# A nanobody at the surface of a Providencia adhesion protein

A tyrosine on a loop, flanked by acidic side chains, marks the site examined here on a fimbrial-type adhesion domain-containing protein from Providencia. Nearby strands present an isoleucine and a second tyrosine.

Target sequence: MEKKQLRAQLCVRAGMMITLLAAPLSALAVQATFSGTLIGNSPCVVNDNDPIEVDFGDVLIRDVQGQEGSQYSRDVPYTIDCENANTSDAMNLRIGGTPTSWDGYLLRTSKANLGLQFYVDGRIYELNDDYSFSYGYEPTITVAPEGSDSLSDNDDGFFYATASLTVEYQ

Starting nanobody (VHH) sequence: EVQLVESGGGLVQPGRSLTLSCAASGFTVEYYVMGWYRQAPGKQRELVAAIKPKSTRYADSVKGRFTISRDNAKNSIYLQMNSLRPEDTALYYCAALAIVDGKLGDYWGQGTQVTVSS

Here is the predicted structure of the unmutated complex.
Amino acid sequence: MEKKQLRAQLCVRAGMMITLLAAPLSALAVQATFSGTLIGNSPCVVNDNDPIEVDFGDVLIRDVQGQEGSQYSRDVPYTIDCENANTSDAMNLRIGGTPTSWDGYLLRTSKANLGLQFYVDGRIYELNDDYSFSYGYEPTITVAPEGSDSLSDNDDGFFYATASLTVEYQ
Amino acid sequence: EVQLVESGGGLVQPGRSLTLSCAASGFTVEYYVMGWYRQAPGKQRELVAAIKPKSTRYADSVKGRFTISRDNAKNSIYLQMNSLRPEDTALYYCAALAIVDGKLGDYWGQGTQVTVSS
Repeated sequence: MEKKQLRAQLCVRAGMMITLLAAPLSALAVQATFSGTLIGNSPCVVNDNDPIEVDFGDVLIRDVQGQEGSQYSRDVPYTIDCENANTSDAMNLRIGGTPTSWDGYLLRTSKANLGLQFYVDGRIYELNDDYSFSYGYEPTITVAPEGSDSLSDNDDGFFYATASLTVEYQ
Repeated sequence: EVQLVESGGGLVQPGRSLTLSCAASGFTVEYYVMGWYRQAPGKQRELVAAIKPKSTRYADSVKGRFTISRDNAKNSIYLQMNSLRPEDTALYYCAALAIVDGKLGDYWGQGTQVTVSS
């Protein structure tokens, strides 16, 4: 999915000139011009196109080794604005990214043995799935770190991950 | 209130089978990570098996012998333990990671003892 929805626009123009004072024709024509721009669905803007930043701070390896570190969970704040959407229009939300090699639910981080588990509207969310919701009733998003059984003190240090948040009409 | 109630533990001979059950209340098991952990005397608690709606995960020491499953209608998870060994002797805990009242939390049962001895 592109960052911006591809717009298929068909512009129809009609124009006529009124010839004045040089009336080689015996009639005056009244020119009427009708114009407009045909547009497809307006794209949705997520978080005003601003990046969303979530910082877990310090995460103890023993709290996430082989398990999810629920005490480190964070809300993922976001907004959406879909110019032509009506309240209750059917929408899809998707959190996209590369999953860990050991758990397809988890977003891969810079530490191979550390992933991120998302929850949408309080339910566990599998990365890259479409989540259906109604415009005006935006779901909550929560994220928490989770490590594999192989996570160890050798994995200490800074970690990061990136993901996309996409909202579309159904 | 969230509750996890384990059952099915007991004393068994090596090579035999047991099925552990965990009945959950206060949340819907289908929507969350559920799992079985075990703790042998003098050892750290370790993951045995975990289940998500579309996937399962097992500790290397139990792969091929243990099977985790979920019954959404009974709001329960199970651990089928086959080919039991003395080293499987431990207190087995049912665990859940669930969002309750808007907050992600860890929930644990009281544990059920499994003893494998001749």

All structures and effects on binding were computational predictions, and none was measured. Residues are numbered sequentially along each chain, without an antibody numbering scheme.

In the starting complex, the binder's CDR2 met the loop tyrosine, target Tyr105. CDR1 lay along target Gly122 to Ile124, and CDR3 covered target Tyr119 and the loop around Ser70. Each mutant was made from the best design so far, the incumbent, and compared with it.

## 1. Y31V

Binder Tyr31, in CDR1, rested against target Arg123 and formed a backbone-to-backbone hydrogen bond with target Ile124. When Y31V was tried, predicted binding dropped. The mutant could not be placed reliably, but a short, branched side chain may cover arginine less well than an aromatic ring does.

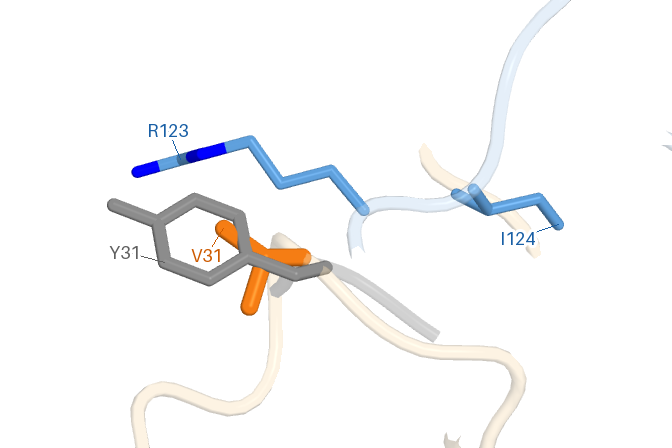
Y31V beside target Arg123 and Ile124, with the old side chain gray, the new one orange and target residues blue. Here and below, any dashes link polar atoms that lie close in one sampled model; the text counts only contacts that most of the models share.

## 2. S55K

Binder Ser55, in CDR2, only grazed target Tyr105. Relative to the incumbent, S55K was predicted to bind worse. No dependable pose emerged to explain this, although another positive charge beside binder Lys52 and Lys54 may have been unfavorable.

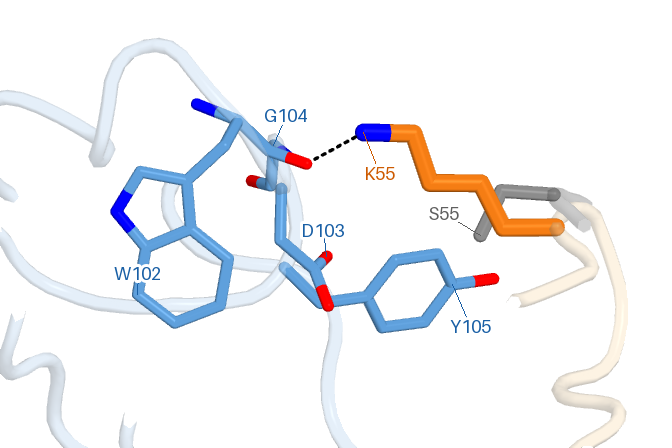
S55K beside target Trp102, Asp103, Gly104 and Tyr105.

## 3. P53N/S55Q/D106G

In the binder's CDR2, Pro53 lay against target Tyr105 and Ile124, and Ser55 brushed that tyrosine; in CDR3, Asp106 hydrogen-bonded to target Ser70. Carrying P53N/S55Q/D106G, the binder was impaired in modelled binding. Its placement was uncertain. Losing the rigid proline or the aspartate's hydrogen bond could have mattered, but the changes were not separated.

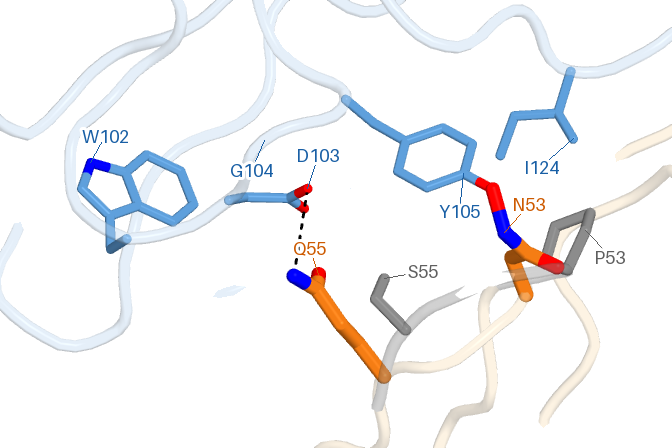
P53N and S55Q near target Trp102 to Tyr105 and Ile124.

## 4. S55W

S55W put a large aromatic side chain in place of binder Ser55, at the fringe of target Tyr105. What it produced was essentially unaltered predicted binding, and the starting design stayed. The tryptophan spread over target Trp102, Asp103, Gly104 and Tyr105 and hydrogen-bonded to the Trp102 backbone. The cost of stripping water from this partly polar loop may have offset the added contact.

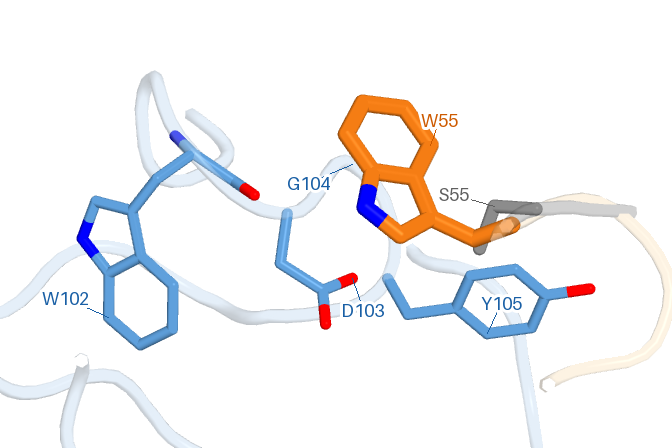
S55W alongside target Trp102, Asp103, Gly104 and Tyr105.

## 5. A59Y

Binder Ala59, at the end of CDR2, made only glancing contact with target Asp149. Given A59Y, binding was expected to diminish. Without a trustworthy pose the cause remained open; one possibility is that the ring was too bulky for this edge of the interface.

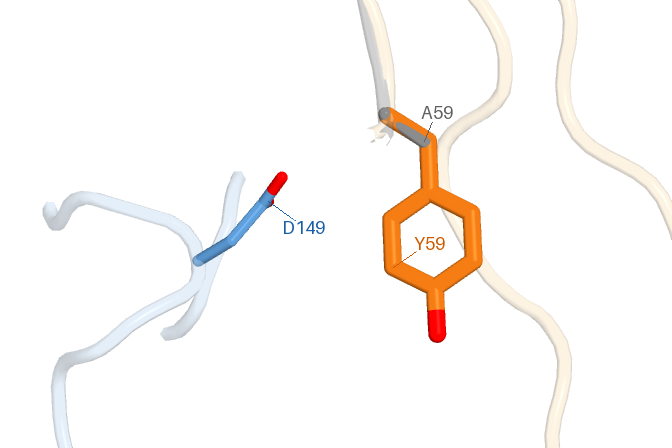
A59Y, superimposed on the earlier design's pose, near target Asp149.

## 6. L97V

Binder Leu97, in CDR3, leaned on target Glu68. When L97V was tried, predicted binding rose sharply, and the mutant became the incumbent. Valine kept the Glu68 contact. Elsewhere, binder Ser55 settled against target Tyr105 and binder Arg57 against target Trp102, while binder Val33 drew away from target Ile124. The shorter side chain probably let the nanobody seat itself differently, to the benefit of CDR2.

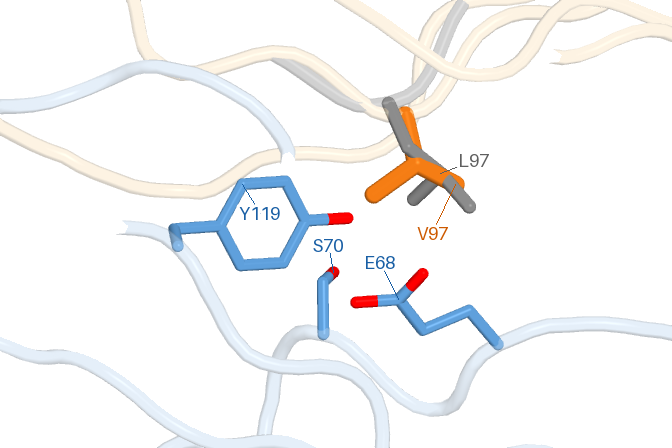
L97V with target Glu68, Ser70 and Tyr119.

## 7. I99R

Binder Ile99, in CDR3, sat against target Tyr119 and Gly122. Relative to the incumbent, I99R was predicted to bind far worse. Arginine retained only the Gly122 contact; binder Tyr32 also lost its packing against target Tyr119, and binder Leu104 parted from target Ser73. A flexible, charged side chain was apparently a poor cover for this aromatic patch.

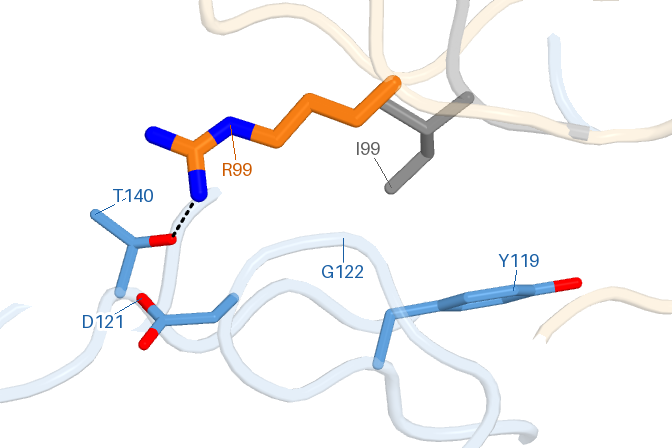
I99R among target Tyr119, Asp121, Gly122 and Thr140.

## 8. K52W

Binder Lys52, in CDR2, formed salt bridges with target Asp103 and Glu146, hydrogen-bonded to target Gln117 and lay against target Tyr105 and Ile124. What K52W produced was much weaker computed binding. No credible pose was found. Lysine offers a slender hydrocarbon stem for packing and a charged tip for the acids, a combination that a bulky, neutral indole presumably could not replace.

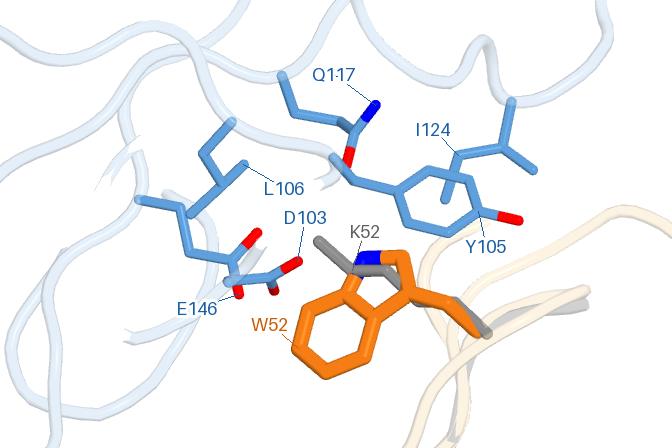
K52W, superimposed on the earlier pose, among target Asp103, Tyr105, Gln117, Ile124 and Glu146.

## 9. L104V

Binder Leu104, in CDR3, contacted target Ser70, Ser73 and Tyr119. Carrying L104V, the binder was greatly impaired in predicted binding. Valine reached only Ser70, and binder Tyr32 lost its packing against target Gly122. The shortening that had helped at binder position 97 seemed here to leave too little reach to span loop and strand.

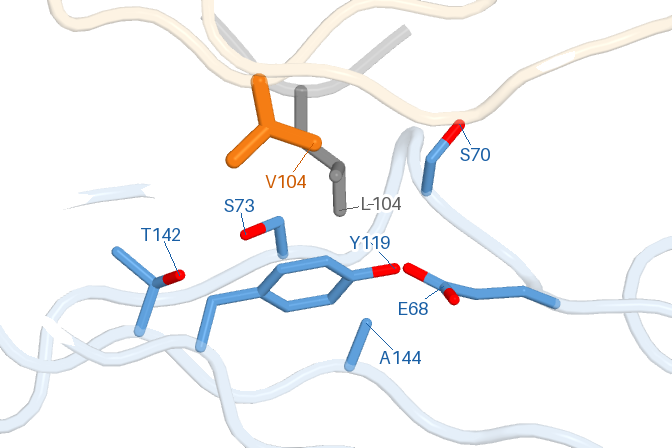
L104V facing target Ser70, Ser73 and Tyr119.

## 10. Y32T/R57D/V97Q

Binder Tyr32, in CDR1, lay against target Tyr119 and Gly122 and hydrogen-bonded to the glycine's backbone. Binder Arg57, in CDR2, rested on target Trp102 and paired with target Asp103 and Glu146, while binder Val97 touched target Glu68. Given Y32T/R57D/V97Q, binding was expected to be greatly diminished. The complex was too uncertain to interpret. An aspartate facing acids may have been repelled, but the lost ring or the polar glutamine could also have been responsible.

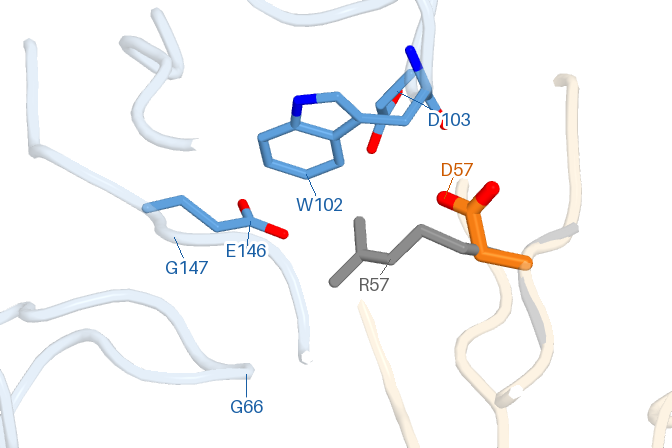
R57D, superimposed on the earlier pose, near target Trp102, Asp103 and Glu146.

## 11. Y31H/P53S/R57Q

Binder Tyr31 covered target Arg123, binder Pro53 met target Tyr105 and Ile124, and binder Arg57 engaged target Trp102, Asp103 and Glu146. When Y31H/P53S/R57Q was tried, predicted binding fell steeply. No reliable arrangement resulted. Reduced packing, a looser CDR2 and the loss of a positive charge were all plausible contributors.

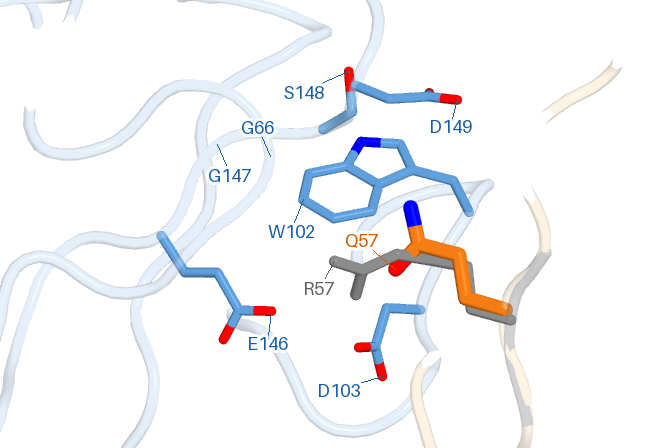
R57Q, superimposed on the earlier pose, near target Trp102, Asp103, Glu146 and Asp149.

## 12. Y31L/R57Y/V97H

These changes replaced binder Tyr31 over target Arg123, binder Arg57 beside target Trp102, Asp103 and Glu146, and binder Val97 against target Glu68. Relative to the incumbent, Y31L/R57Y/V97H was predicted to bind far worse. Its contacts could not be assigned with confidence, and with all three CDRs altered, no single change could be blamed.

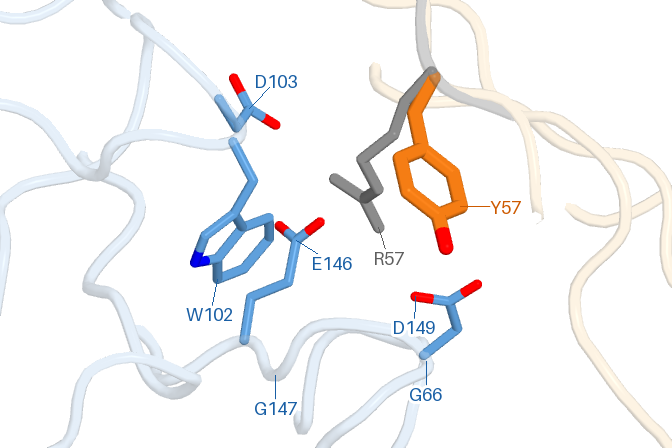
R57Y, superimposed on the earlier pose, near target Trp102, Asp103, Glu146 and Asp149.

## 13. L104Y

L104Y introduced a ring where binder Leu104 spanned target Ser70, Ser73 and Tyr119. Carrying it, the binder was severely impaired in modelled binding. Tyrosine touched the same residues, so its own contacts did not explain the loss. As with L104V, however, binder Tyr32 lost its packing against target Gly122, suggesting that either a larger or a smaller residue here disturbed the fit of CDR1.

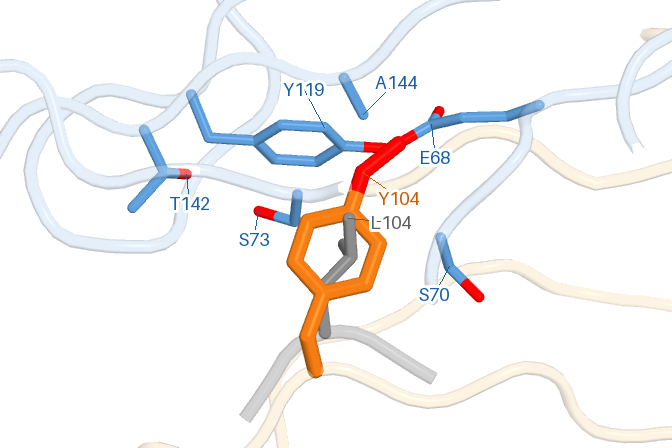
L104Y facing target Ser70, Ser73 and Tyr119.

## 14. Y31I

Binder Tyr31 still lay on target Arg123, its backbone hydrogen-bonded to that of target Ile124. What Y31I produced was weaker predicted binding. Isoleucine preserved both interactions, so the difference may have lain in the quality of packing. Together with Y31V, this suggested that a flat ring suited the arginine better than a branched aliphatic group.

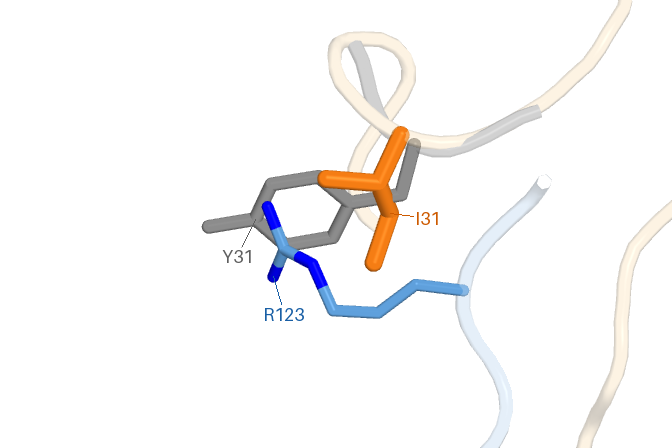
Y31I against target Arg123.

## 15. I99F

Binder Ile99 occupied the patch formed by target Tyr119 and Gly122. Given I99F, binding was expected to improve, and the change joined L97V in the incumbent. Phenylalanine kept both contacts and extended to target Thr142. Unlike arginine, it probably enlarged the buried surface while keeping it nonpolar.

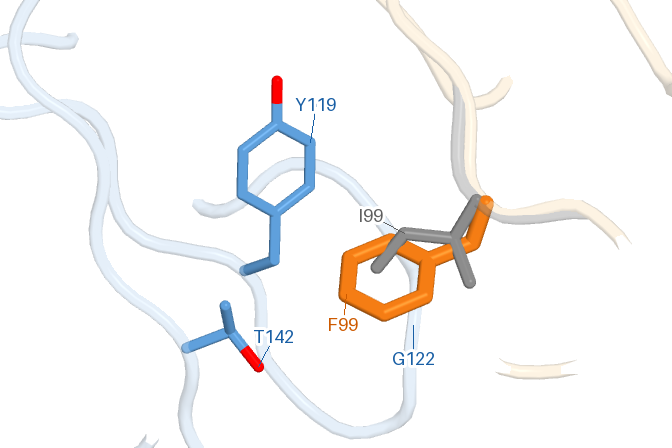
I99F with target Tyr119, Gly122 and Thr142.

## 16. V33K/K54R/R57Y

Binder Val33, in CDR1, scarcely reached target Glu68, Tyr119 and Ile124. Binder Lys54, in CDR2, held target Tyr105 through packing and a backbone hydrogen bond, and formed salt bridges with target Glu126 and Asp129. Binder Arg57 met target Trp102, Asp103 and Glu146. When V33K/K54R/R57Y was tried, predicted binding rose, and all three changes were kept.

In the binder, Lys33 now packed against target Glu146 and formed a salt bridge with it, Arg54 reproduced the old lysine's interactions, and Tyr57 hydrogen-bonded to target Asp149. Lys33 may have taken over the pairing with Glu146, a compensation absent when R57Y appeared in mutant 12. That mutant had other changes too, however, and the gain belonged to the set as a whole.

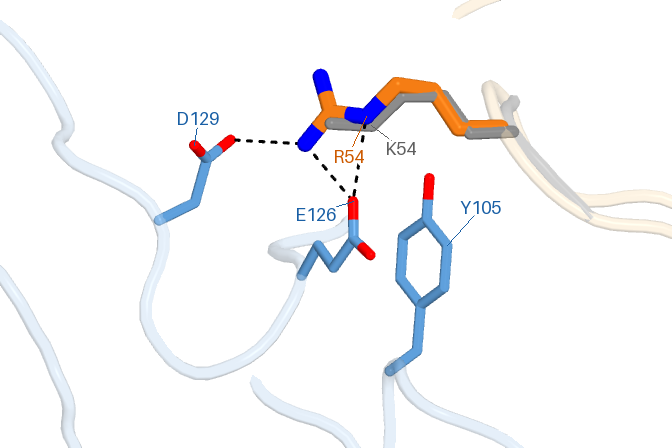
K54R with target Tyr105, Glu126 and Asp129.

## The resulting design and the target's preferences

The best design overall carried V33K/K54R/R57Y/L97V/I99F and was predicted to bind far better than the starting nanobody. Its interface was modelled with confidence and included a hydrogen bond from binder framework Tyr37 to the backbone of target Gly66.

Final sequence: EVQLVESGGGLVQPGRSLTLSCAASGFTVEYYKMGWYRQAPGKQRELVAAIKPRSTYYADSVKGRFTISRDNAKNSIYLQMNSLRPEDTALYYCAAVAFVDGKLGDYWGQGTQVTVSS

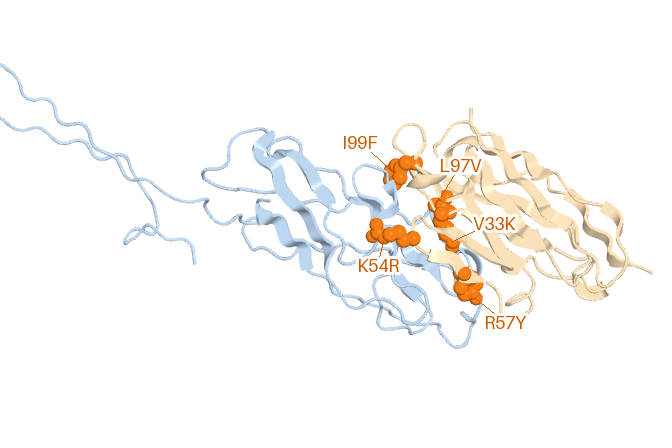
The final complex, with the target pale blue, the binder pale orange and side chains that differ from the start as orange spheres.

Around target Tyr105, the predictions favored positive charges placed to meet particular acids: lysine at binder position 52 for target Asp103 and Glu146, and arginine or lysine at 54 for target Glu126 and Asp129, with binder Pro53 packed between them. Target Glu146 was also served by binder Arg57, or by Lys33 when position 57 was tyrosine.

Around target Tyr119 and Glu68, they favored nonpolar side chains of closely matched size: a compact valine at binder position 97, phenylalanine at 99 and leucine at 104. In CDR1 they favored Tyr31 over target Arg123, and the best design retained binder Tyr32 at target Gly122.

The predictions argued against tryptophan at binder position 52, arginine at 99, valine or tyrosine at 104, and branched aliphatic residues at 31. At the margins, binder positions 55 and 59 were best left small, since the larger residues tried there brought no predicted gain even when they added contact.